# Editing a minibinder against an archaeal phosphoserine phosphatase

The target, a phosphoserine phosphatase from Archaea: MASRDFELFVFDMDGVLTTNSSSWNYVHNRLLVDNRELRQKFEMGKISYEEFLRGDVKLWIDKRGKVSKDEIVSILNEIQLSPGIDEVINLLKSSGKKVAIVSGGISWLADRIQSTVSFDCVLSNHLLTDSAGYLIPEGKVEVDFQHKERNVRDIQSRFAIAKEKTVCIGDSFDDRSMFQEAGYSIAFNPRHAELTKYSDAEIMSGNLMDIIRLVDDL

The starting design, a minibinder of 94 residues: DSLEVIVEGGSIILILRKDDGNPDRRPFTIIMPGGDDDETDEEIEERWKKVIERFEIFGFSTDLLTLDDFKELLKKARKSRPNFNLVFEFEDRN

Co-folded model of the target and the binder:
Amino acid sequence: MASRDFELFVFDMDGVLTTNSSSWNYVHNRLLVDNRELRQKFEMGKISYEEFLRGDVKLWIDKRGKVSKDEIVSILNEIQLSPGIDEVINLLKSSGKKVAIVSGGISWLADRIQSTVSFDCVLSNHLLTDSAGYLIPEGKVEVDFQHKERNVRDIQSRFAIAKEKTVCIGDSFDDRSMFQEAGYSIAFNPRHAELTKYSDAEIMSGNLMDIIRLVDDL
Amino acid sequence: DSLEVIVEGGSIILILRKDDGNPDRRPFTIIMPGGDDDETDEEIEERWKKVIERFEIFGFSTDLLTLDDFKELLKKARKSRPNFNLVFEFEDRN
Repeated sequence: MASRDFELFVFDMDGVLTTNSSSWNYVHNRLLVDNRELRQKFEMGKISYEEFLRGDVKLWIDKRGKVSKDEIVSILNEIQLSPGIDEVINLLKSSGKKVAIVSGGISWLADRIQSTVSFDCVLSNHLLTDSAGYLIPEGKVEVDFQHKERNVRDIQSRFAIAKEKTVCIGDSFDDRSMFQEAGYSIAFNPRHAELTKYSDAEIMSGNLMDIIRLVDDL
Repeated sequence: DSLEVIVEGGSIILILRKDDGNPDRRPFTIIMPGGDDDETDEEIEERWKKVIERFEIFGFSTDLLTLDDFKELLKKARKSRPNFNLVFEFEDRN
């Protein structure tokens, strides 16, 4: 049974705060871009994560000739937010809890979420544009999706909140890295059952308010 | 292996226990919706399959909750509860 003494709630974005499992793949699909060769190079260790991010953006640019921030934001706005997002975040904050996002996803989607609810810390990956608003094949990596434990530790240090007071919520196998730094871990509508083996609870509803049932002595 | 059903508030709680004496077992909880009254048999079976996969992962006999048991549970619950959650508590997980 979960304790009501948790103080920090760390959310993955894609597939947890939103209903789509990858903002990067959503954009690839909408632009009809295939990044399999690039991803394979990254998985083989032949390129860094920064190079992988830059390569993804370059594939978009090569496909379209040029692509604006407004186009990417318009695509990202098609992604639906998960049911219960406003309610759960507002309830946690009004109860004195810290809420954070740790995501390998695109920061402009996190910006959209922040326009409806406020988070105490948001770590995600950033795209860059030229002065005319067109993407350049550059970016800033705040989150390596294979090493999210680093981001959780940083947030814990920033807020002086211990591991045992931390809840982490994720949907993909990569989220097990941040579960290592949680006192309580929740697999949220996971795409594959394997994540469940590394978690303390599973929500199958897709509604974020069910987090409260797990941590509020339900 | 045993399965106990408890009705409490807006939840139907299914408690799964193993009697193997392992003091280090850590509880695990699944929350799922009760589902809509117009849910098809195929949709119900897909949800049941997800639950049974977790029984297997945690080493519980899948005979503890057959598809017919699951359907009957939902049918009975829907008669008296317009909104409910199913909560599975695995008290002796492997």

The site lies near the target's C-terminus. A short strand, A201 to I203, is flanked by loop residues S199, D200, M204 and S205. To one side is a helix bearing A193, T196 and K197, and to the other a helix bearing D210, R213, L214 and D217. Every target residue discussed here is numbered 183 or higher, so lower numbers always belong to the binder.

The binder's third strand pairs with the target's strand through backbone hydrogen bonds from T29 and I31. Its first helix lays E53, R54, I57 and F58 against the A193 helix. Salt bridges join R26 to D200 and R54 to E202, and S11 hydrogen-bonds to R213.

All structures and effects described here come from computer prediction, and none has been confirmed by experiment. Each step starts from the best design so far and is compared with it.

## Step 1: F28Y

F28Y is predicted to be neutral. F28, on the third strand, packs against T196 and the stretch from S199 to E202. Tyrosine keeps those contacts and adds hydrogen bonds to S199 and the A201 backbone. These may only repay the cost of taking a hydroxyl out of water. The edit is not kept.

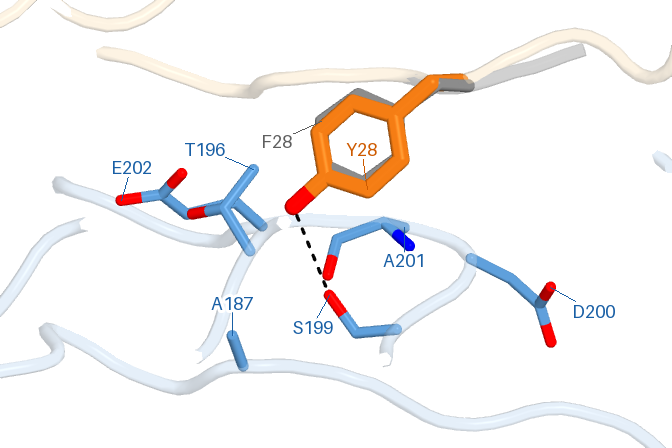
F28Y near target T196, S199 and A201, with the old side chain in gray, the new one in orange and target residues in blue. These views use one predicted model apiece and draw its polar contacts as dashes; only those that persist from model to model count as bonds in the text.

## Step 2: R26H/F28W

With R26H/F28W, predicted affinity is essentially unchanged. Histidine at loop position 26 gives up the D200 salt bridge and finds no steady partner. Tryptophan covers much the same surface as F28 and hydrogen-bonds to the S199 backbone. Either both edits matter little or they offset each other, and neither is carried forward.

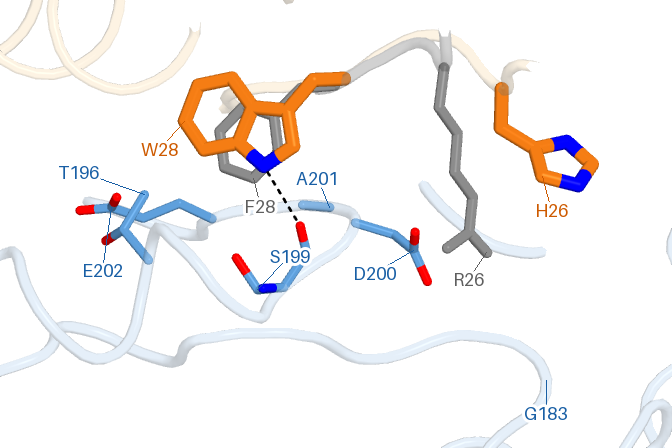
R26H/F28W with target T196, S199, D200 and A201.

## Step 3: T29W/I30F

T29W/I30F is predicted to be strongly deleterious. W29 still touches L214 and pairs with E202, but the backbone hydrogen bond to D200 is gone. F30 keeps the M204 contact and also reaches E202. Bulky rings may disturb the strand pairing, although the blame cannot be assigned to either one. The starting design stands.

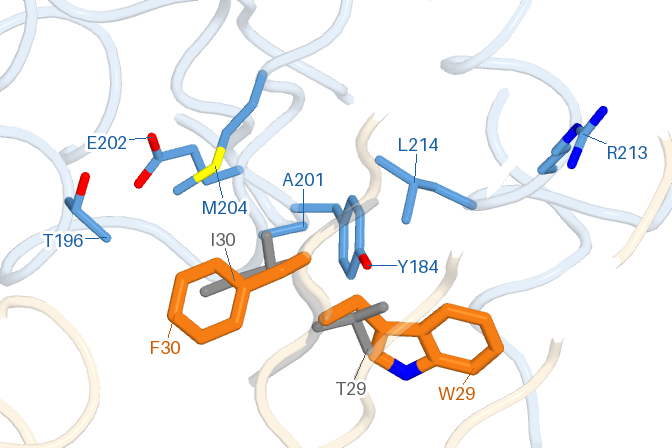
T29W/I30F with target E202, M204 and L214.

## Step 4: I57L/R93K

The pair I57L/R93K is predicted to be neutral. In the first helix, leucine keeps the contact that I57 makes with K197 but leaves A193. Loop position 93 has no steady target contact with either side chain. The S11 hydrogen bond to R213 also disappears, suggesting that it is dispensable. Both edits are dropped.

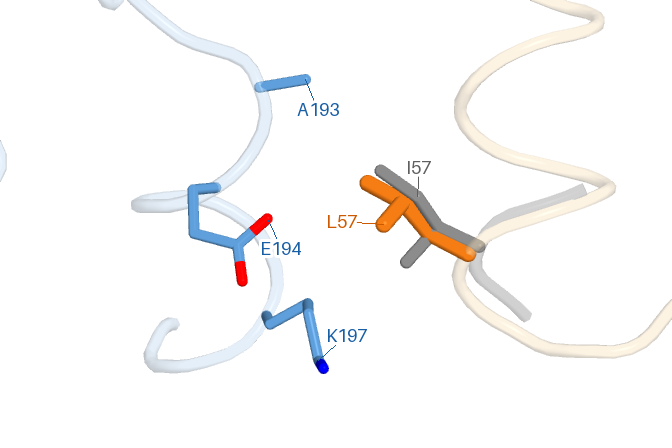
I57L beside target A193, E194 and K197.

## Step 5: R54K

R54K is expected to be a much weaker binder. From the first helix, arginine forms a salt bridge with E202 while packing against A193 and M204. Lysine keeps the salt bridge but loses the packing. Charge alone is evidently insufficient, and arginine's longer reach and flat guanidinium group probably help fill this space. R54 stays.

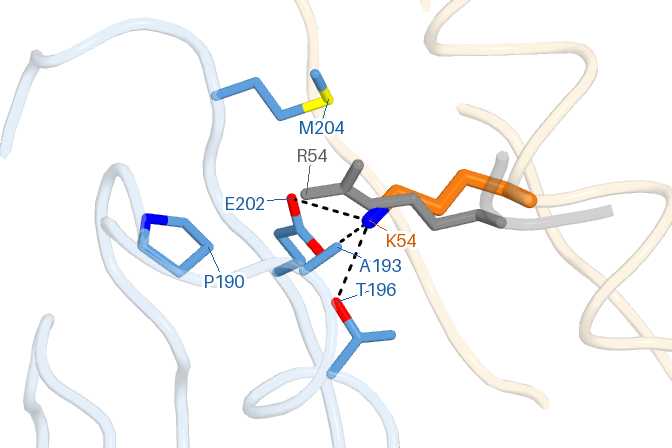
R54K among target A193, E202 and M204.

## Step 6: T29E/R54L

Predicted affinity decreases sharply with T29E/R54L. The binder can no longer be placed reliably on the target, so there are no new contacts to read. Glutamate would bring a charge next to hydrophobic L214, and leucine cannot form the salt bridge with E202. Either could be responsible, and neither is kept.

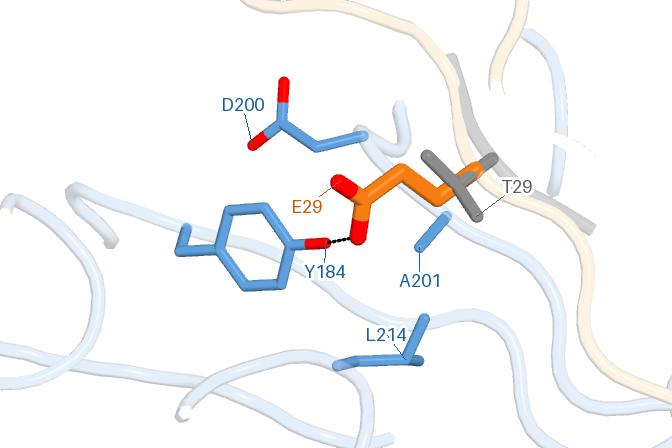
T29E with target D200, A201 and L214.

## Step 7: I31L

I31L is predicted to be beneficial. Like isoleucine, leucine pairs its backbone with E202 and M204 and packs against D210, R213 and L214. With the same partners before and after, the contacts do not directly explain the gain, though leucine's different branching may fit the helix better.

Elsewhere, E8 gains a backbone hydrogen bond with R213, R26 bonds to the G183 backbone and V51 meets M204, while F28 leaves E202. The I31L variant becomes the best design so far.

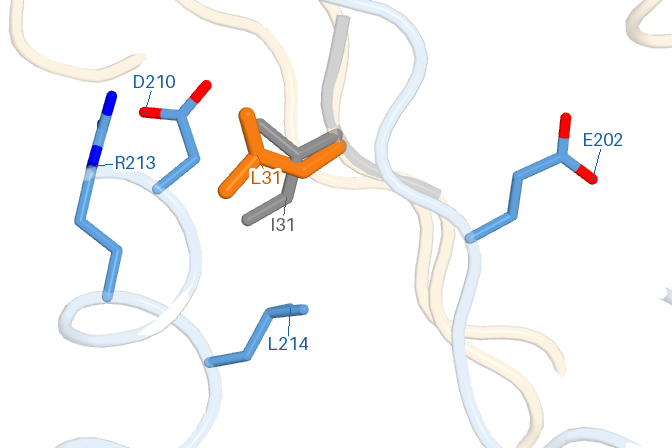
I31L against target D210, R213 and L214.

## Step 8: V51T

V51T leaves predicted affinity about where it was. Valine, in the first helix, packs on M204, whereas the similarly sized but polar threonine only grazes it. This contact seems to contribute little, and V51 is retained.

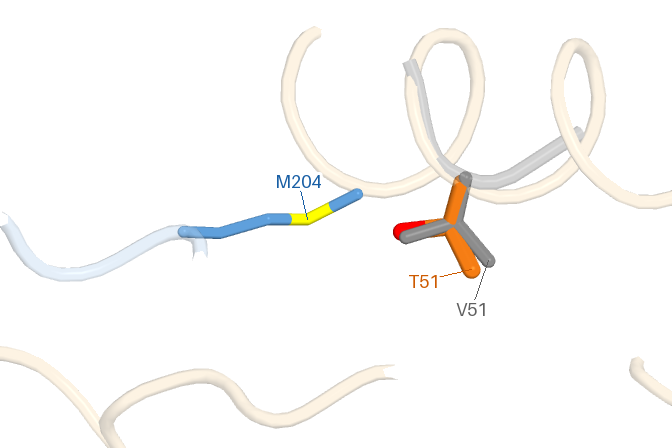
V51T next to target M204.

## Step 9: I57L

I57L, now alone and in the I31L background, is predicted to be neutral. Here isoleucine touches K197, and leucine touches both K197 and A193. The A193 contact was lost in step 4 and is gained here, with no clear effect either time, so either aliphatic side chain appears to serve. I57 remains.

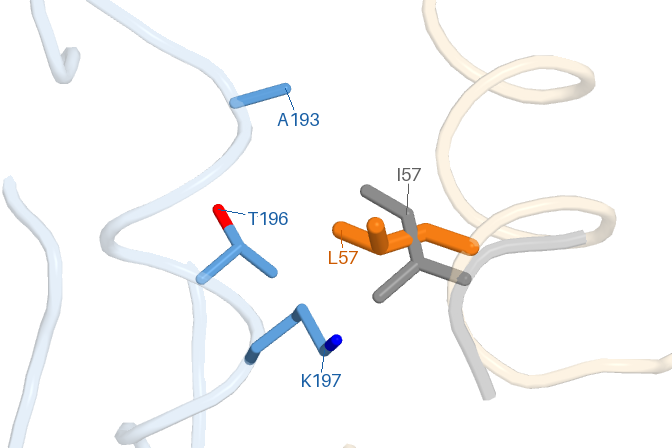
I57L with target A193, T196 and K197.

## Step 10: I30K

I30K is expected to be a weaker binder. The strand residue trades its packing on M204 for a salt bridge with E202, and the hydrogen bonds from E8 and S11 to R213 and from R26 to G183 are lost. Since R54 already pairs with E202, a second positive charge may add little while unsettling the wider interface. The edit is discarded.

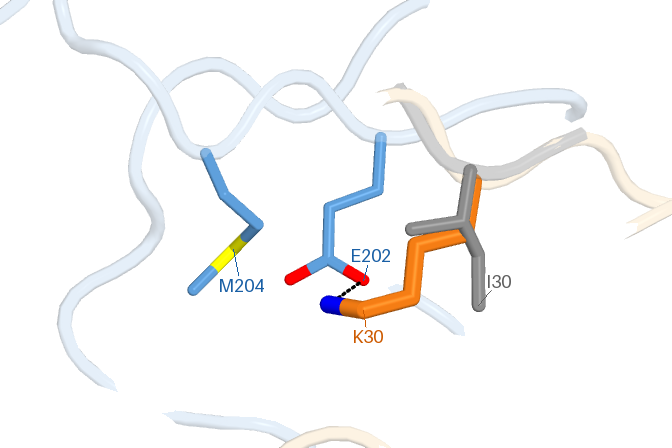
I30K near target E202 and M204.

## Step 11: T29V/F58Q

Predicted affinity increases with T29V/F58Q. Valine has threonine's shape, with a methyl in place of the hydroxyl. It preserves the backbone pairing with D200 and E202 and extends the packing from L214 to A201 and L218, a nonpolar patch that should suit it.

On the first helix, Q58 gives up the contact F58 had with K197, stays against T196 and hydrogen-bonds to that residue's backbone. R54 also gains packing on T196 and E202. Either edit could account for the improvement. Both join I31L in the best design so far.

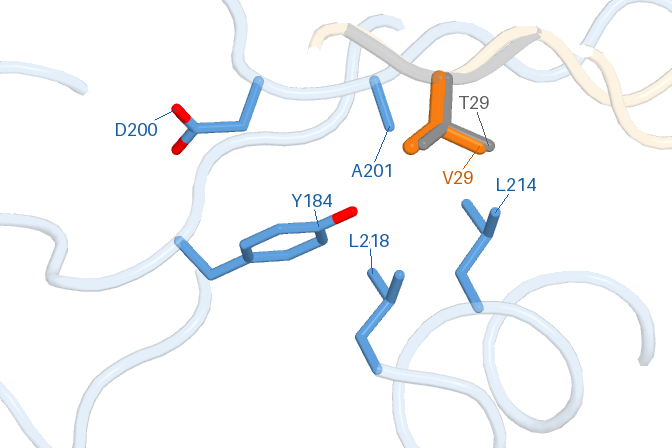
T29V with target A201, L214 and L218.

## Step 12: E8D/R54M

E8D/R54M is predicted to be deleterious. On the first strand, E8 sits close to the like-charged D217, while its replacement forms a salt bridge with R213. Methionine at 54 packs on T196, E202 and M204, but loses A193 and the salt bridge. Nearby, F28, V29 and Q58 each lose some packing. The change at 54 is the likelier cause, though this pair cannot establish that. Neither edit is kept.

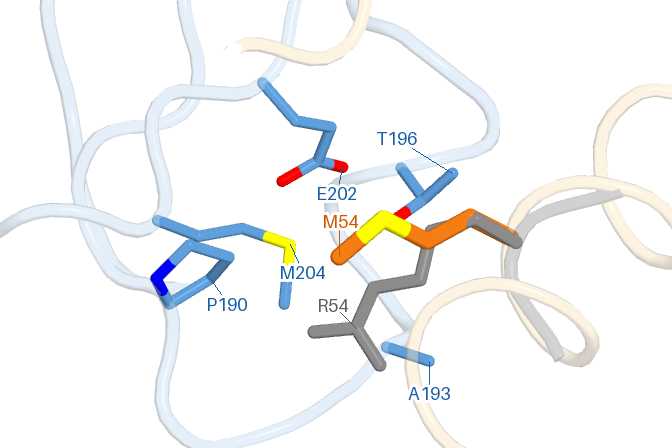
R54M among target A193, T196, E202 and M204.

## Step 13: I30L

I30L makes no appreciable difference to predicted affinity. Leucine packs on E202 instead of M204. Because leaving M204 is tolerated here, the decline with I30K more likely reflects the added charge or the hydrogen bonds lost elsewhere. The design keeps I30.

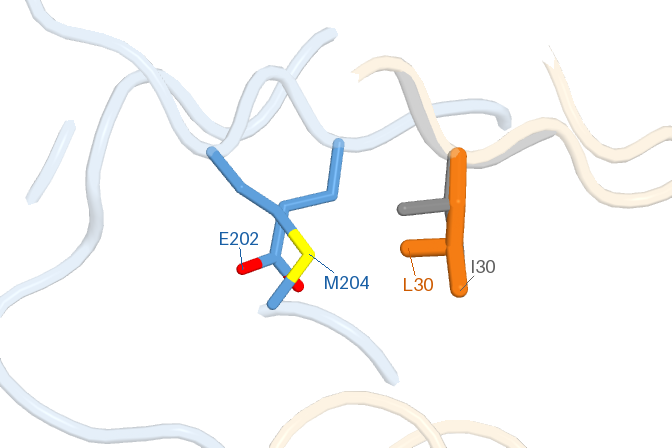
I30L beside target E202 and M204.

## Step 14: R26K/F28L

For R26K/F28L, predicted affinity decreases. Lysine preserves the D200 salt bridge and the bond to the G183 backbone, but not arginine's packing on Y184 and D200. Leucine only brushes T196, S199 and D200, where the phenyl ring lay against them, and V29 loses L214. Tyrosine and tryptophan were tolerated at 28, so the missing ring is a plausible cause, but R26K may contribute. Both are set aside.

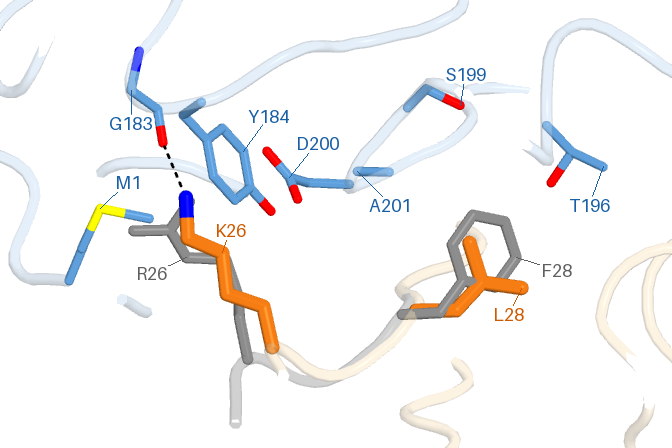
R26K/F28L with target G183, Y184, T196, S199 and D200.

## Step 15: E8D

On its own, E8D is predicted to be neutral. Aspartate keeps the backbone hydrogen bond with R213, adds a salt bridge to it and no longer crowds D217. This looks favorable, but salt bridges at a protein surface often yield little because water competes for both charges. The result points to R54M as the source of the decline in step 12. E8 stays.

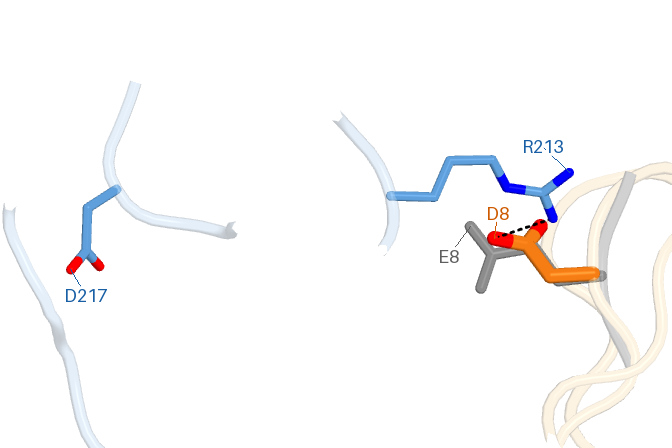
E8D near target R213 and D217.

## Step 16: S11W/L31Y

S11W/L31Y is expected to be a far weaker binder. On the second strand, tryptophan replaces the hydrogen bond to R213 with packing on S205, D210 and R213. Y31 keeps leucine's partners and adds I203, while E8 loses its bond to R213. The contacts are more extensive, but two large rings against the same helix may crowd it or cover D210 and R213 without satisfying their charges. Their effects cannot be separated, and neither is kept.

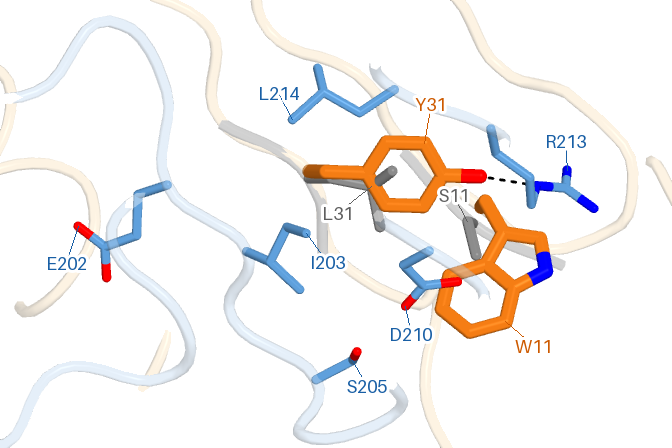
S11W/L31Y with target I203, S205, D210, R213 and L214.

## The final design

The best design overall carries T29V/I31L/F58Q. Its interface is modelled with confidence, and it is predicted to bind more strongly than the starting design.

Its sequence: DSLEVIVEGGSIILILRKDDGNPDRRPFVILMPGGDDDETDEEIEERWKKVIERFEIQGFSTDLLTLDDFKELLKKARKSRPNFNLVFEFEDRN

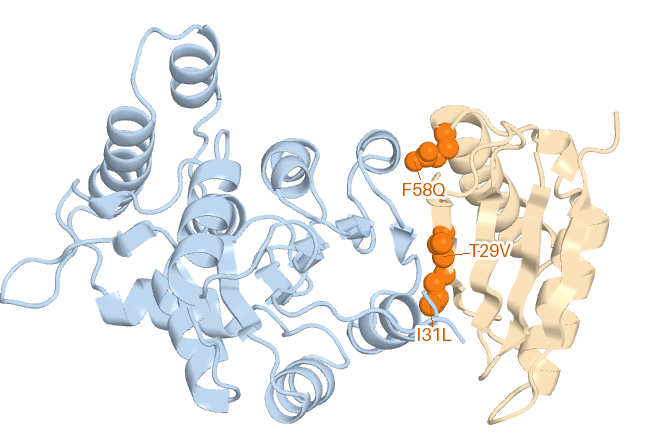
The final complex, with the target in pale blue, the binder in pale orange and the side chains changed by T29V/I31L/F58Q as orange spheres.

## What this target wants from a binder

The predictions favor a strand that pairs with the target backbone at D200, E202 and M204, with modest aliphatic side chains facing the L214 helix. Leucine is preferred to isoleucine at binder position 31. Valine suits 29, although it was tested only together with Q58, which hydrogen-bonds to the T196 backbone.

At 54 the predictions favor arginine, which combines a salt bridge to E202 with packing on A193 and M204. Every design that replaced it fared worse. Position 28 appears to want an aromatic ring over T196 and S199 to A201, and positions 30 and 57 accept isoleucine or leucine. The conservative edits at 8 and 51 make little predicted difference.

The predictions argue against lysine at 30 or 54 and, less certainly because they came in paired edits, against glutamate at 29 and large rings at 11 and 29 to 31. Extra hydrogen bonds or salt bridges do not by themselves raise predicted affinity at this site, where a close fit around the paired strands seems to matter more.